The target was an ArsR-family transcriptional regulator from Agreia sp. VKM Ac-1783, or possibly one domain of it: MNDEIDRIFHALADATRRDIVRRAITDGHSVTSLAEHYDMSFAAVQKHVQVLERALLVTKERRGREQLVRGRVDTIGRAATLLQAYEQIWAQRALHIDEILAEDTPKEQS

The starting binder was a nanobody of 126 residues: EVQLVESGGGLVQPGGSLRLSCAASGRTFSTFIMAWFRQAPGQEREFVAGILLYLDADLYADSVRGRFTNSRDNSKNTLYLQMNSLRAEDTAVYYCAAQSPLRGDYSQSDSTFDYWGQGTLVTVSS

Backbone model:
């Protein structure tokens, strides 16, 4: 089991954390700036950012005197790759079933 | 497998606005990023703006941030680019592009995008 992928899905299971990642992908934000968007304490937002940081969904980047939270597209990509691989497996299973059914289909005389 | 058709290009004065559209069809569920690139004569094709579809997250090149805005109509499977405060240096052919989640390399480089439209010309003339 990949602990990294488990942390990613755990972190994304929360609507506030998904919104934080979305904002942080678009532009860098301080925790103070992020907190302006949510009806919760600064400490609560900071805990969300910590969960995201442990999952590598965000990083902190120094810009001048500020620490900016930035989203990591590559980490989202790892989750997307797993989900797409499952979709490919199911798509190939459906095609295989269709092939089996086509082999058993009576032929028409032309 | 994904077909992309751009529209909305044209001639506009500096400071003006245009809205580009990119209609997607085919197996669009296998798209990770849909994006706009542009290429001016004698220049390399460059990333302009895009959307990470899994989170509905906007991506912008620094040169257009604050002036260009993504939007999407999921019912029509269409990506829009609203371009405001246009400048002469925004003159280019604009391409819609789509990136597969199976790439493994999620950079904003044009080499990581698998599907491309034919392009629509935007001219900003003084």
């Amino acid at each position: 089991m990949n602990d990294e992928i488990d942390r990613i899905f755990h972190a994304l299971a929360d609507a506030t954390r998904r919104d934080i990642v979305r904002r942080a992908i678009t532009d860098g934000h301080s925790v103070t700036s992020l907190a302006e968007h949510y009806d919760m304490s600064f400490a609560a937002v900071q805990k969300h950012v910590q969960v995201l940081e442990r999952a590598l969904l965000v990083t902190k980047e120094r810009r001048g005197r500020e620490q900016l939270v930035r989203g990591r597209v590559d980490t989202i990509g790892r989750a997307a790759t797993l989900l797409q691989a499952y979709e490919q497996i199911w798509a190939q299973r459906a095609l295989h079933i269709d092939e089996i059914l086509a082999e058993d289909t009576p032929k028409e005389q032309s | 497998e994904v077909q992309l058709v751009e529209s909305g290009g044209g001639l506009v004065q500096p400071g003006g606005s245009l809205r580009l559209s990119c209609a997607a069809s085919g197996r669009t569920f296998s798209t990770f990023i849909m994006a706009w690139f542009r290429q001016a004569p004698g220049q390399e094709r460059e990333f302009v703006a895009g959307i990470l579809l899994y989170l509905d997250a906007d991506l912008y090149a620094d040169s257009v941030r604050g002036r260009f805005t993504n939007s999407r109509d999921n019912s029509k499977n269409t990506l829009y680019l609203q371009m405001n405060s246009l400048r002469a240096e925004d003159t280019a052919v604009y391409y819609c592009a789509a990136q597969s989640p199976l790439r493994g390399d999620y950079s904003q480089s044009d080499s990581t995008f698998d599907y491309w439209g034919q392009g629509t010309l935007v001219t900003v003339s003084s």

Residues are numbered sequentially along each chain, not by an antibody scheme. Structures and outcomes alike were computed rather than measured, with each effect judged by comparing predicted interfaces.

The site spanned two mostly helical stretches of the target, R18 to D27 and V73 to Q88. In the starting model, the binder's CDR2 and nearby framework covered the first stretch and reached across to the target's I76 and A80. CDR1 and CDR3 lay along the second, where small and nonpolar side chains were mixed with polar ones such as the target's T81, Q84 and E87.

The first step combined F32→W in CDR1 with Y106→Q in CDR3, and it ranked far worse than the starting design. F32 had rested against the target's V73, I76, G77 and A80. Y106 had covered the target's D74 and G77 while hydrogen bonding to T81 and the G77 backbone. The variant could not be placed reliably on the target. Tryptophan may have been too bulky, or glutamine a poor substitute for a flat ring, but the two effects could not be separated.

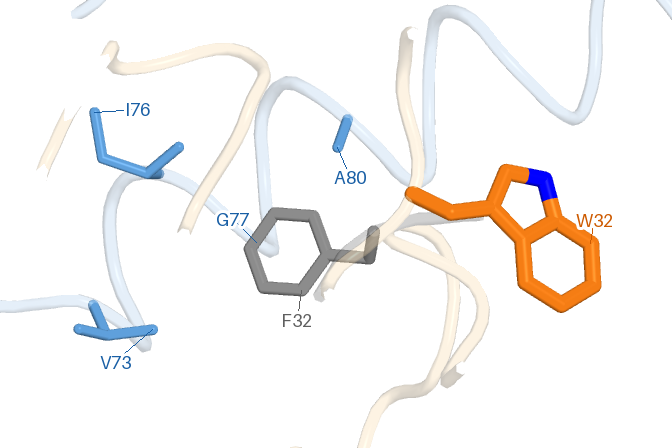
F32→W laid onto the earlier pose beside the target's V73, I76, G77 and A80, with the old side chain gray, the new one orange and target residues blue. Only one of the repeated predictions is pictured each time, with dashes for its possible hydrogen bonds; the discussion ignores those that don't recur across predictions.

Next, R103→S in CDR3 was predicted to stabilize the complex, and it became the running best. Neither arginine nor serine made a lasting contact with the target. Elsewhere, however, the binder's L52 gained the target's V73, and Y106 gained the target's R78. The benefit was therefore probably indirect: removing a long, positively charged side chain may have let the loops settle closer.

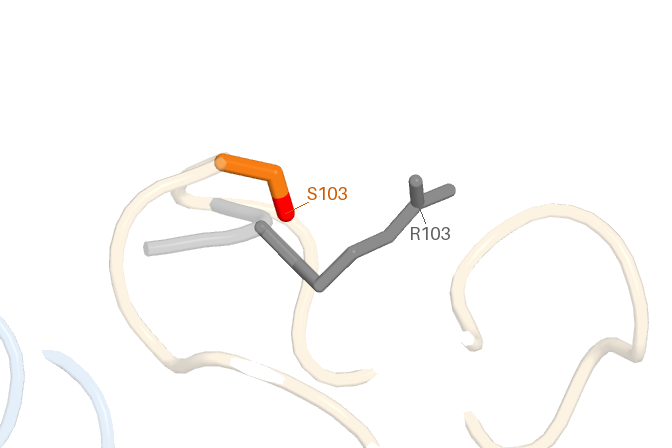
R103→S, with no target residue near enough to be drawn.

With F29→S in CDR1 and T112→S in CDR3, the design was predicted to bind more tightly, and both mutations were carried forward. F29 had leaned on the target's E87, whereas S29 formed a hydrogen bond to it. A hydroxyl is a more natural partner for a carboxylate than a phenyl ring is. Position 112 had no persistent target contact in either form, which made the new bond the likelier explanation, though neither mutation was tried alone.

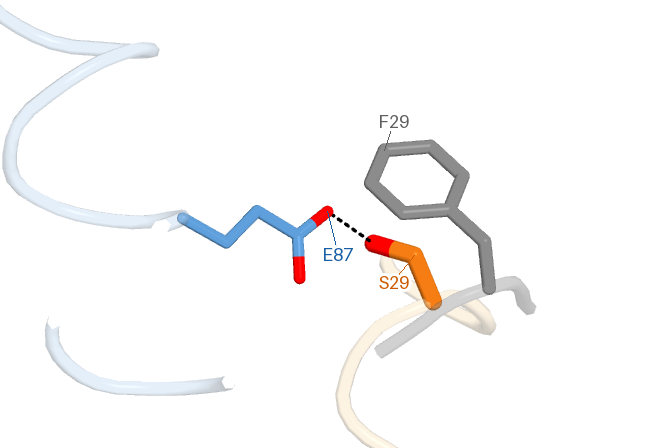
F29→S beside the target's E87.

On its own, F32→L was predicted to be severely damaging. The phenylalanine had spanned the target's V73, I76, G77 and A80, and with leucine the model found no dependable binding position. Glycine and alanine leave a shallow, open patch on a helix, which a flat ring can cover closely. Leucine kept the hydrophobicity but presumably lacked the shape.

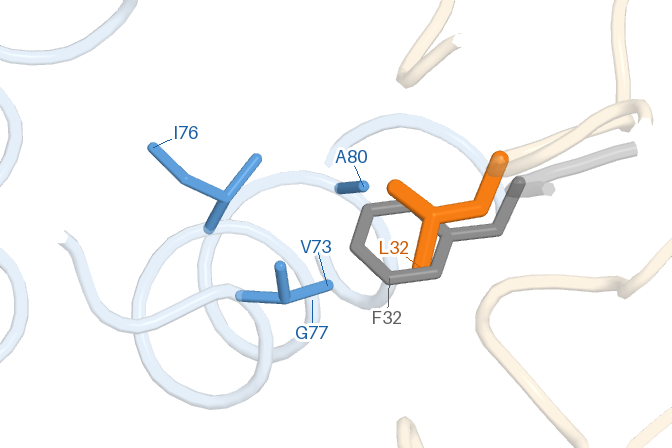
F32→L with the target's V73, I76, G77 and A80.

The neighboring CDR1 mutation I33→V ranked far below the running best. I33 had only grazed the target's V73, yet removing one carbon left the placement of the whole binder uncertain. So faint a contact did not explain the result. The side chain may instead have supported the binder's own loops, including the one presenting F32.

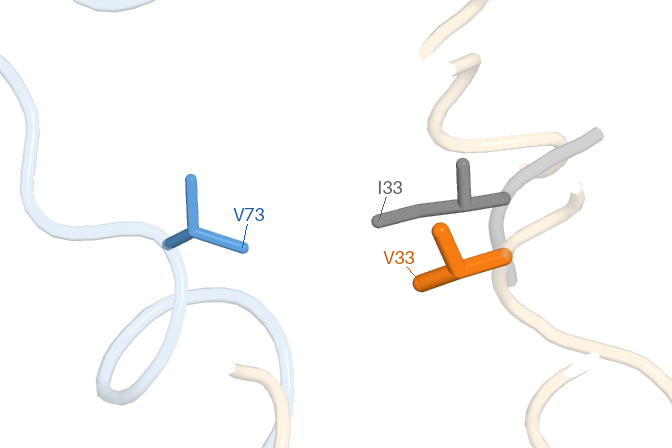
I33→V near the target's V73.

Pairing L55→P in CDR2 with Y106→M was predicted to destabilize the complex greatly. L55 had bridged the two stretches by touching the target's V21 and I76, while Y106 had lain over D74, G77 and R78 with its hydrogen bonds to the G77 backbone and T81. No trustworthy arrangement emerged for the variant. Proline shortens the side chain and constrains the backbone, and methionine has neither a ring nor a hydroxyl, so either could have been responsible.

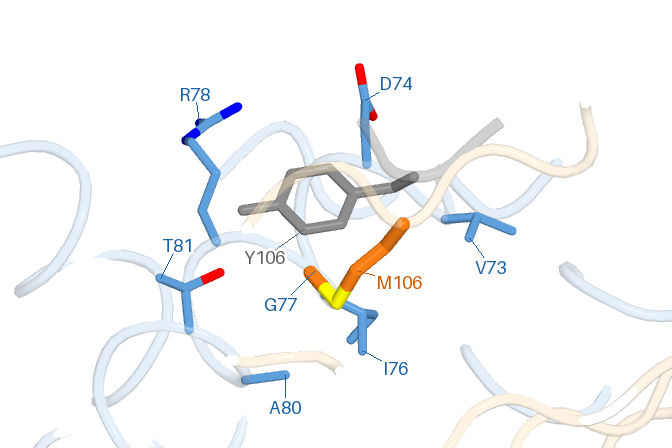
Y106→M laid onto the earlier pose, with target residues including D74, G77, R78 and T81.

The CDR2 mutation Y54→F was predicted to be tolerated, ranking about level with the running best, which stayed in place. Tyrosine had touched the target's A80 and L83, and phenylalanine kept those and added I76. The hydroxyl thus seemed dispensable on this nonpolar patch, although the added contact brought no evident gain.

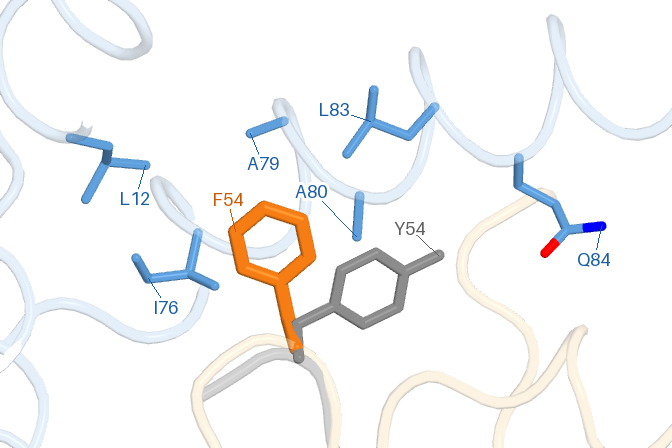
Y54→F among target residues including I76, A80 and L83.

Trying Y54→F together with D58→N, also in CDR2, again left the ranking essentially unchanged, and neither was kept. This time F54 met the target's I76 and L83 but not A80. N58 retained the hydrogen bond that D58 had made to the target's T26. That bond used the binder's backbone, which probably explains why the negative charge could go at no apparent cost.

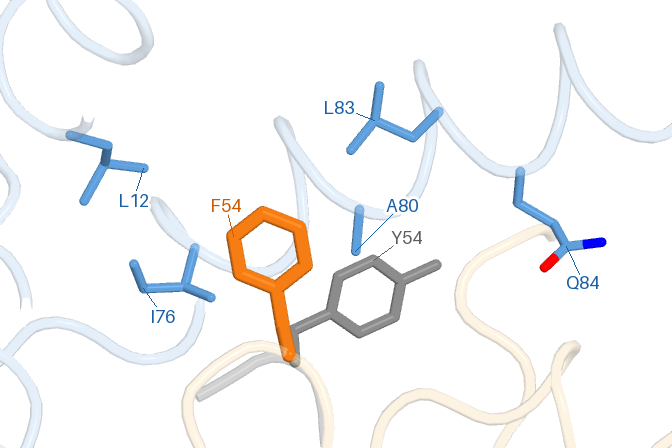
Y54→F with target residues including I76, A80 and L83.

After P101→T in CDR3, the design was predicted to bind far more weakly. The proline had nestled against the target's A80, T81 and Q84, with its backbone hydrogen bonded to T81. The threonine variant had no convincing bound position. Proline's ring provides a compact nonpolar surface and restricts the backbone, so it plausibly both fitted the helix and held CDR3 in shape.

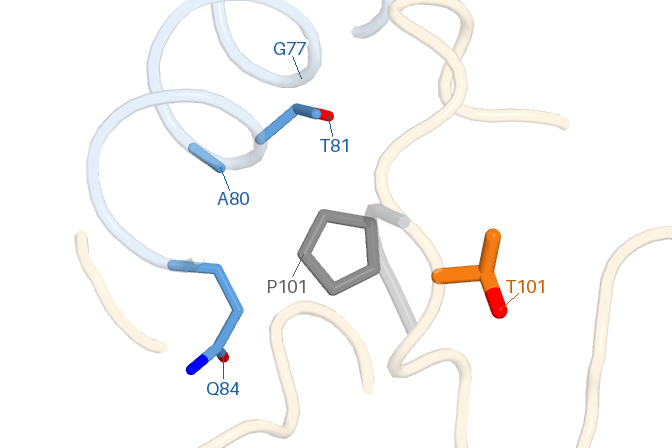
P101→T laid onto the earlier pose beside the target's G77, A80, T81 and Q84.

A57→L in CDR2 also ranked far worse. The alanine's methyl group had sat against the target's R22 and I25, and with leucine the binder could no longer be positioned with confidence. There was probably too little room for a larger group so close to the helix.

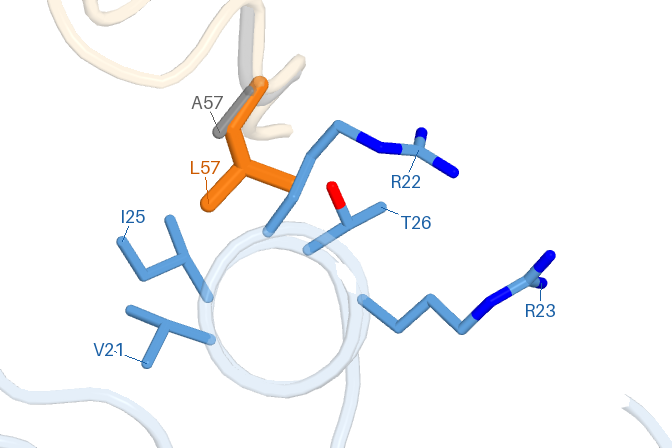
A57→L laid onto the earlier pose, with target residues including V21, R22, I25 and T26.

The CDR2 pair L52→I and Y54→L was predicted to be advantageous and became the new running best. I52 kept leucine's contacts with the target's V73 and I76 and also reached I25, linking the two stretches. L54 kept the target's A80 and L83 and added I76. Branched aliphatic side chains appeared to suit this hydrophobic surface, but the credit could not be divided. F54 had also reached I76 without improving the ranking, so that contact alone was an unlikely explanation.

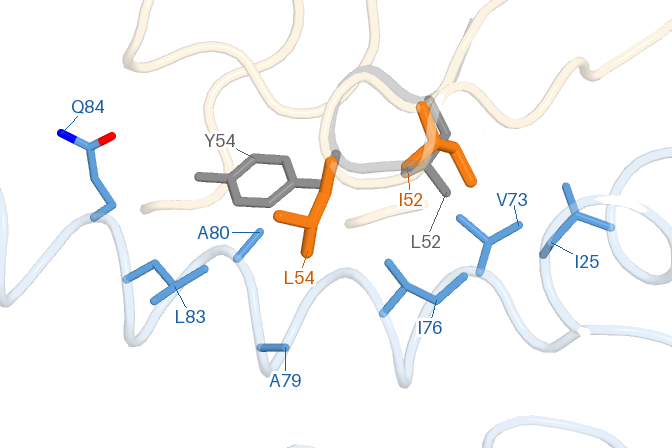
L52→I and Y54→L with target residues including I25, V73, I76, A80 and L83.

From that design, F32→T with L54→V was predicted to be highly destabilizing. F32 had covered the target's V73, I76, G77 and A80, and L54 the adjoining I76, A80 and L83. With both shortened, the modelled binder had no secure position. Much of that surface would presumably have been left uncovered. Since F32→L alone had cost so much, the result said little about valine at position 54.

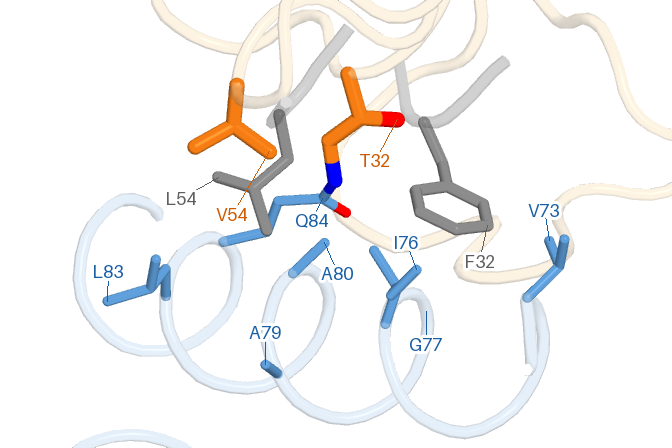
F32→T and L54→V with target residues including V73, I76, G77, A80 and L83.

Two CDR1 mutations, R27→K and I33→M, were together predicted to be neutral and were not carried forward. The binder's R27 had brushed the target's Q84 and Q88, while lysine made no consistent contact. M33 skimmed the target's V73 as isoleucine had. Elsewhere, the binder's L59 gained V73 and its I52 lost I76. Set beside I33→V, this suggested that position 33 needed enough nonpolar bulk rather than isoleucine specifically.

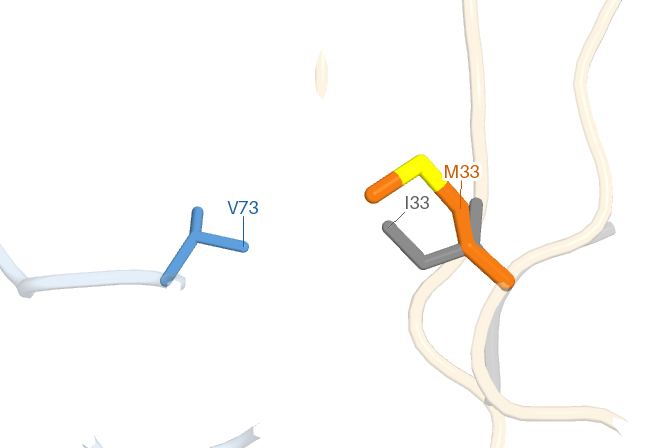
I33→M near the target's V73.

Combining F32→H with I33→L ranked far behind the running best. No reliable model of the complex remained, so neither the F32 contacts with the target's V73, I76, G77 and A80 nor the light touch of I33 on V73 could be confirmed. Histidine is flat but smaller and more polar than phenylalanine, and likely a poor match for that patch. Leucine at position 33 may also have contributed.

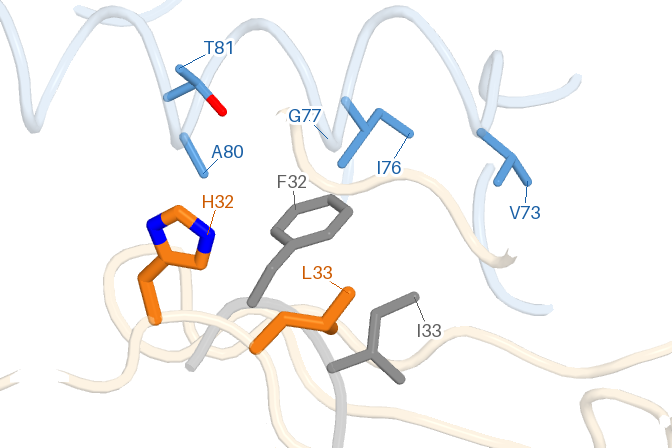
F32→H and I33→L with the target's V73, I76, G77, A80 and T81.

The CDR1 pair S30→G and F32→L was predicted to weaken binding greatly. Here the model did place the binder. S30 had lightly touched the target's Q84 and E87, and glycine kept only the faint contact with Q84. L32 lost the target's V73 and I76 and scarcely reached G77 and A80. The binder's I52, L54 and Y106 also lost the target's I76, A80 and R78, respectively. Together with the earlier F32→L result, this suggested that the ring helped seat the surrounding loops.

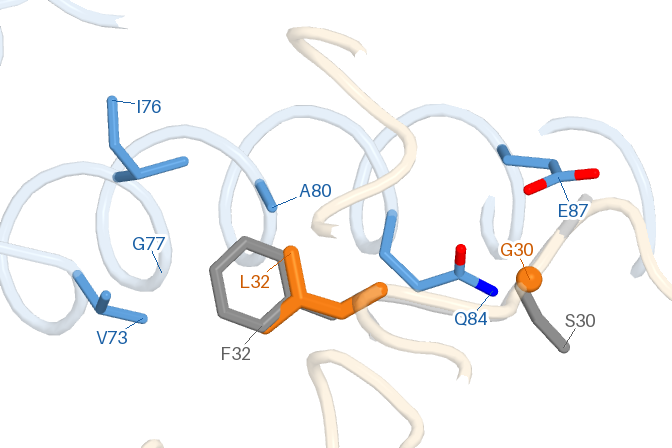
S30→G and F32→L with target residues including V73, I76, G77, A80, Q84 and E87.

For L59→I in CDR2 with Y106→P, the prediction was a much less stable complex. I59 preserved the contact with the target's I25. P106 touched the target's V73 and D74, but gave up G77 and R78 along with the hydrogen bonds to the G77 backbone and T81. Proline has neither tyrosine's reach nor its hydroxyl, so position 106 was the likelier source of the loss, although it was not changed alone.

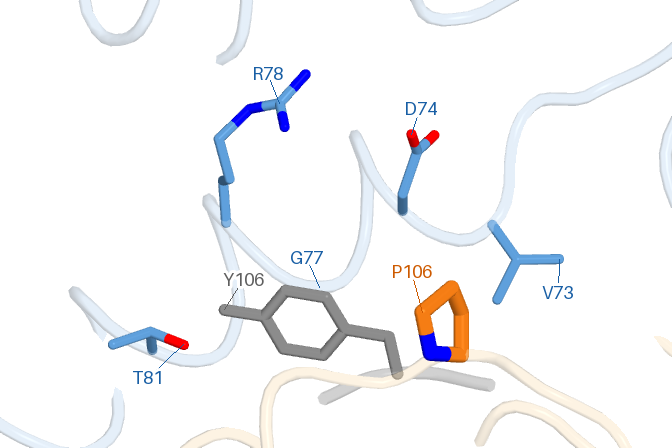
Y106→P with the target's V73, D74, G77, R78 and T81.

The best design overall carried F29→S, L52→I, Y54→L, R103→S and T112→S. It ranked far better than the start, and its interface was predicted with confidence.

Its sequence was: EVQLVESGGGLVQPGGSLRLSCAASGRTSSTFIMAWFRQAPGQEREFVAGIILLLDADLYADSVRGRFTNSRDNSKNTLYLQMNSLRAEDTAVYYCAAQSPLSGDYSQSDSSFDYWGQGTLVTVSS

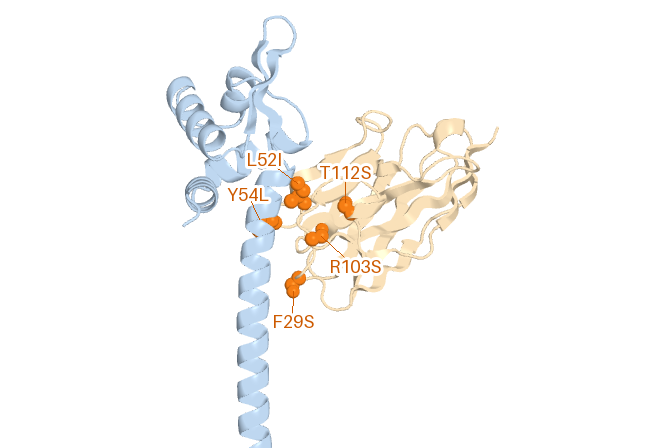
The final complex, with the target pale blue, the binder pale orange and the side chains that differ from the start shown as orange spheres.

The predictions favored a binder that closely covered the target's nonpolar surface from V73 to L83 and bridged it to V21 and I25. They favored phenylalanine at binder position 32, over the target's G77 and A80, and proline at 101, against T81 and Q84. Tyrosine at 106 supplied both a ring and hydrogen bonds, and every replacement ranked far worse, though always alongside another mutation. In CDR2, the preferred arrangement was aliphatic side chains at 52, 54 and 55 around the target's I76, with a small alanine at 57. Serine suited position 29, opposite the target's E87, and was preferred to arginine at 103, away from direct contact. Positions 27 and 58 appeared to accept conservative changes, and 54 did not need a hydroxyl. The predictions argued against replacing F32, P101 or Y106, enlarging A57, or trimming I33 merely because it made so little contact with the target.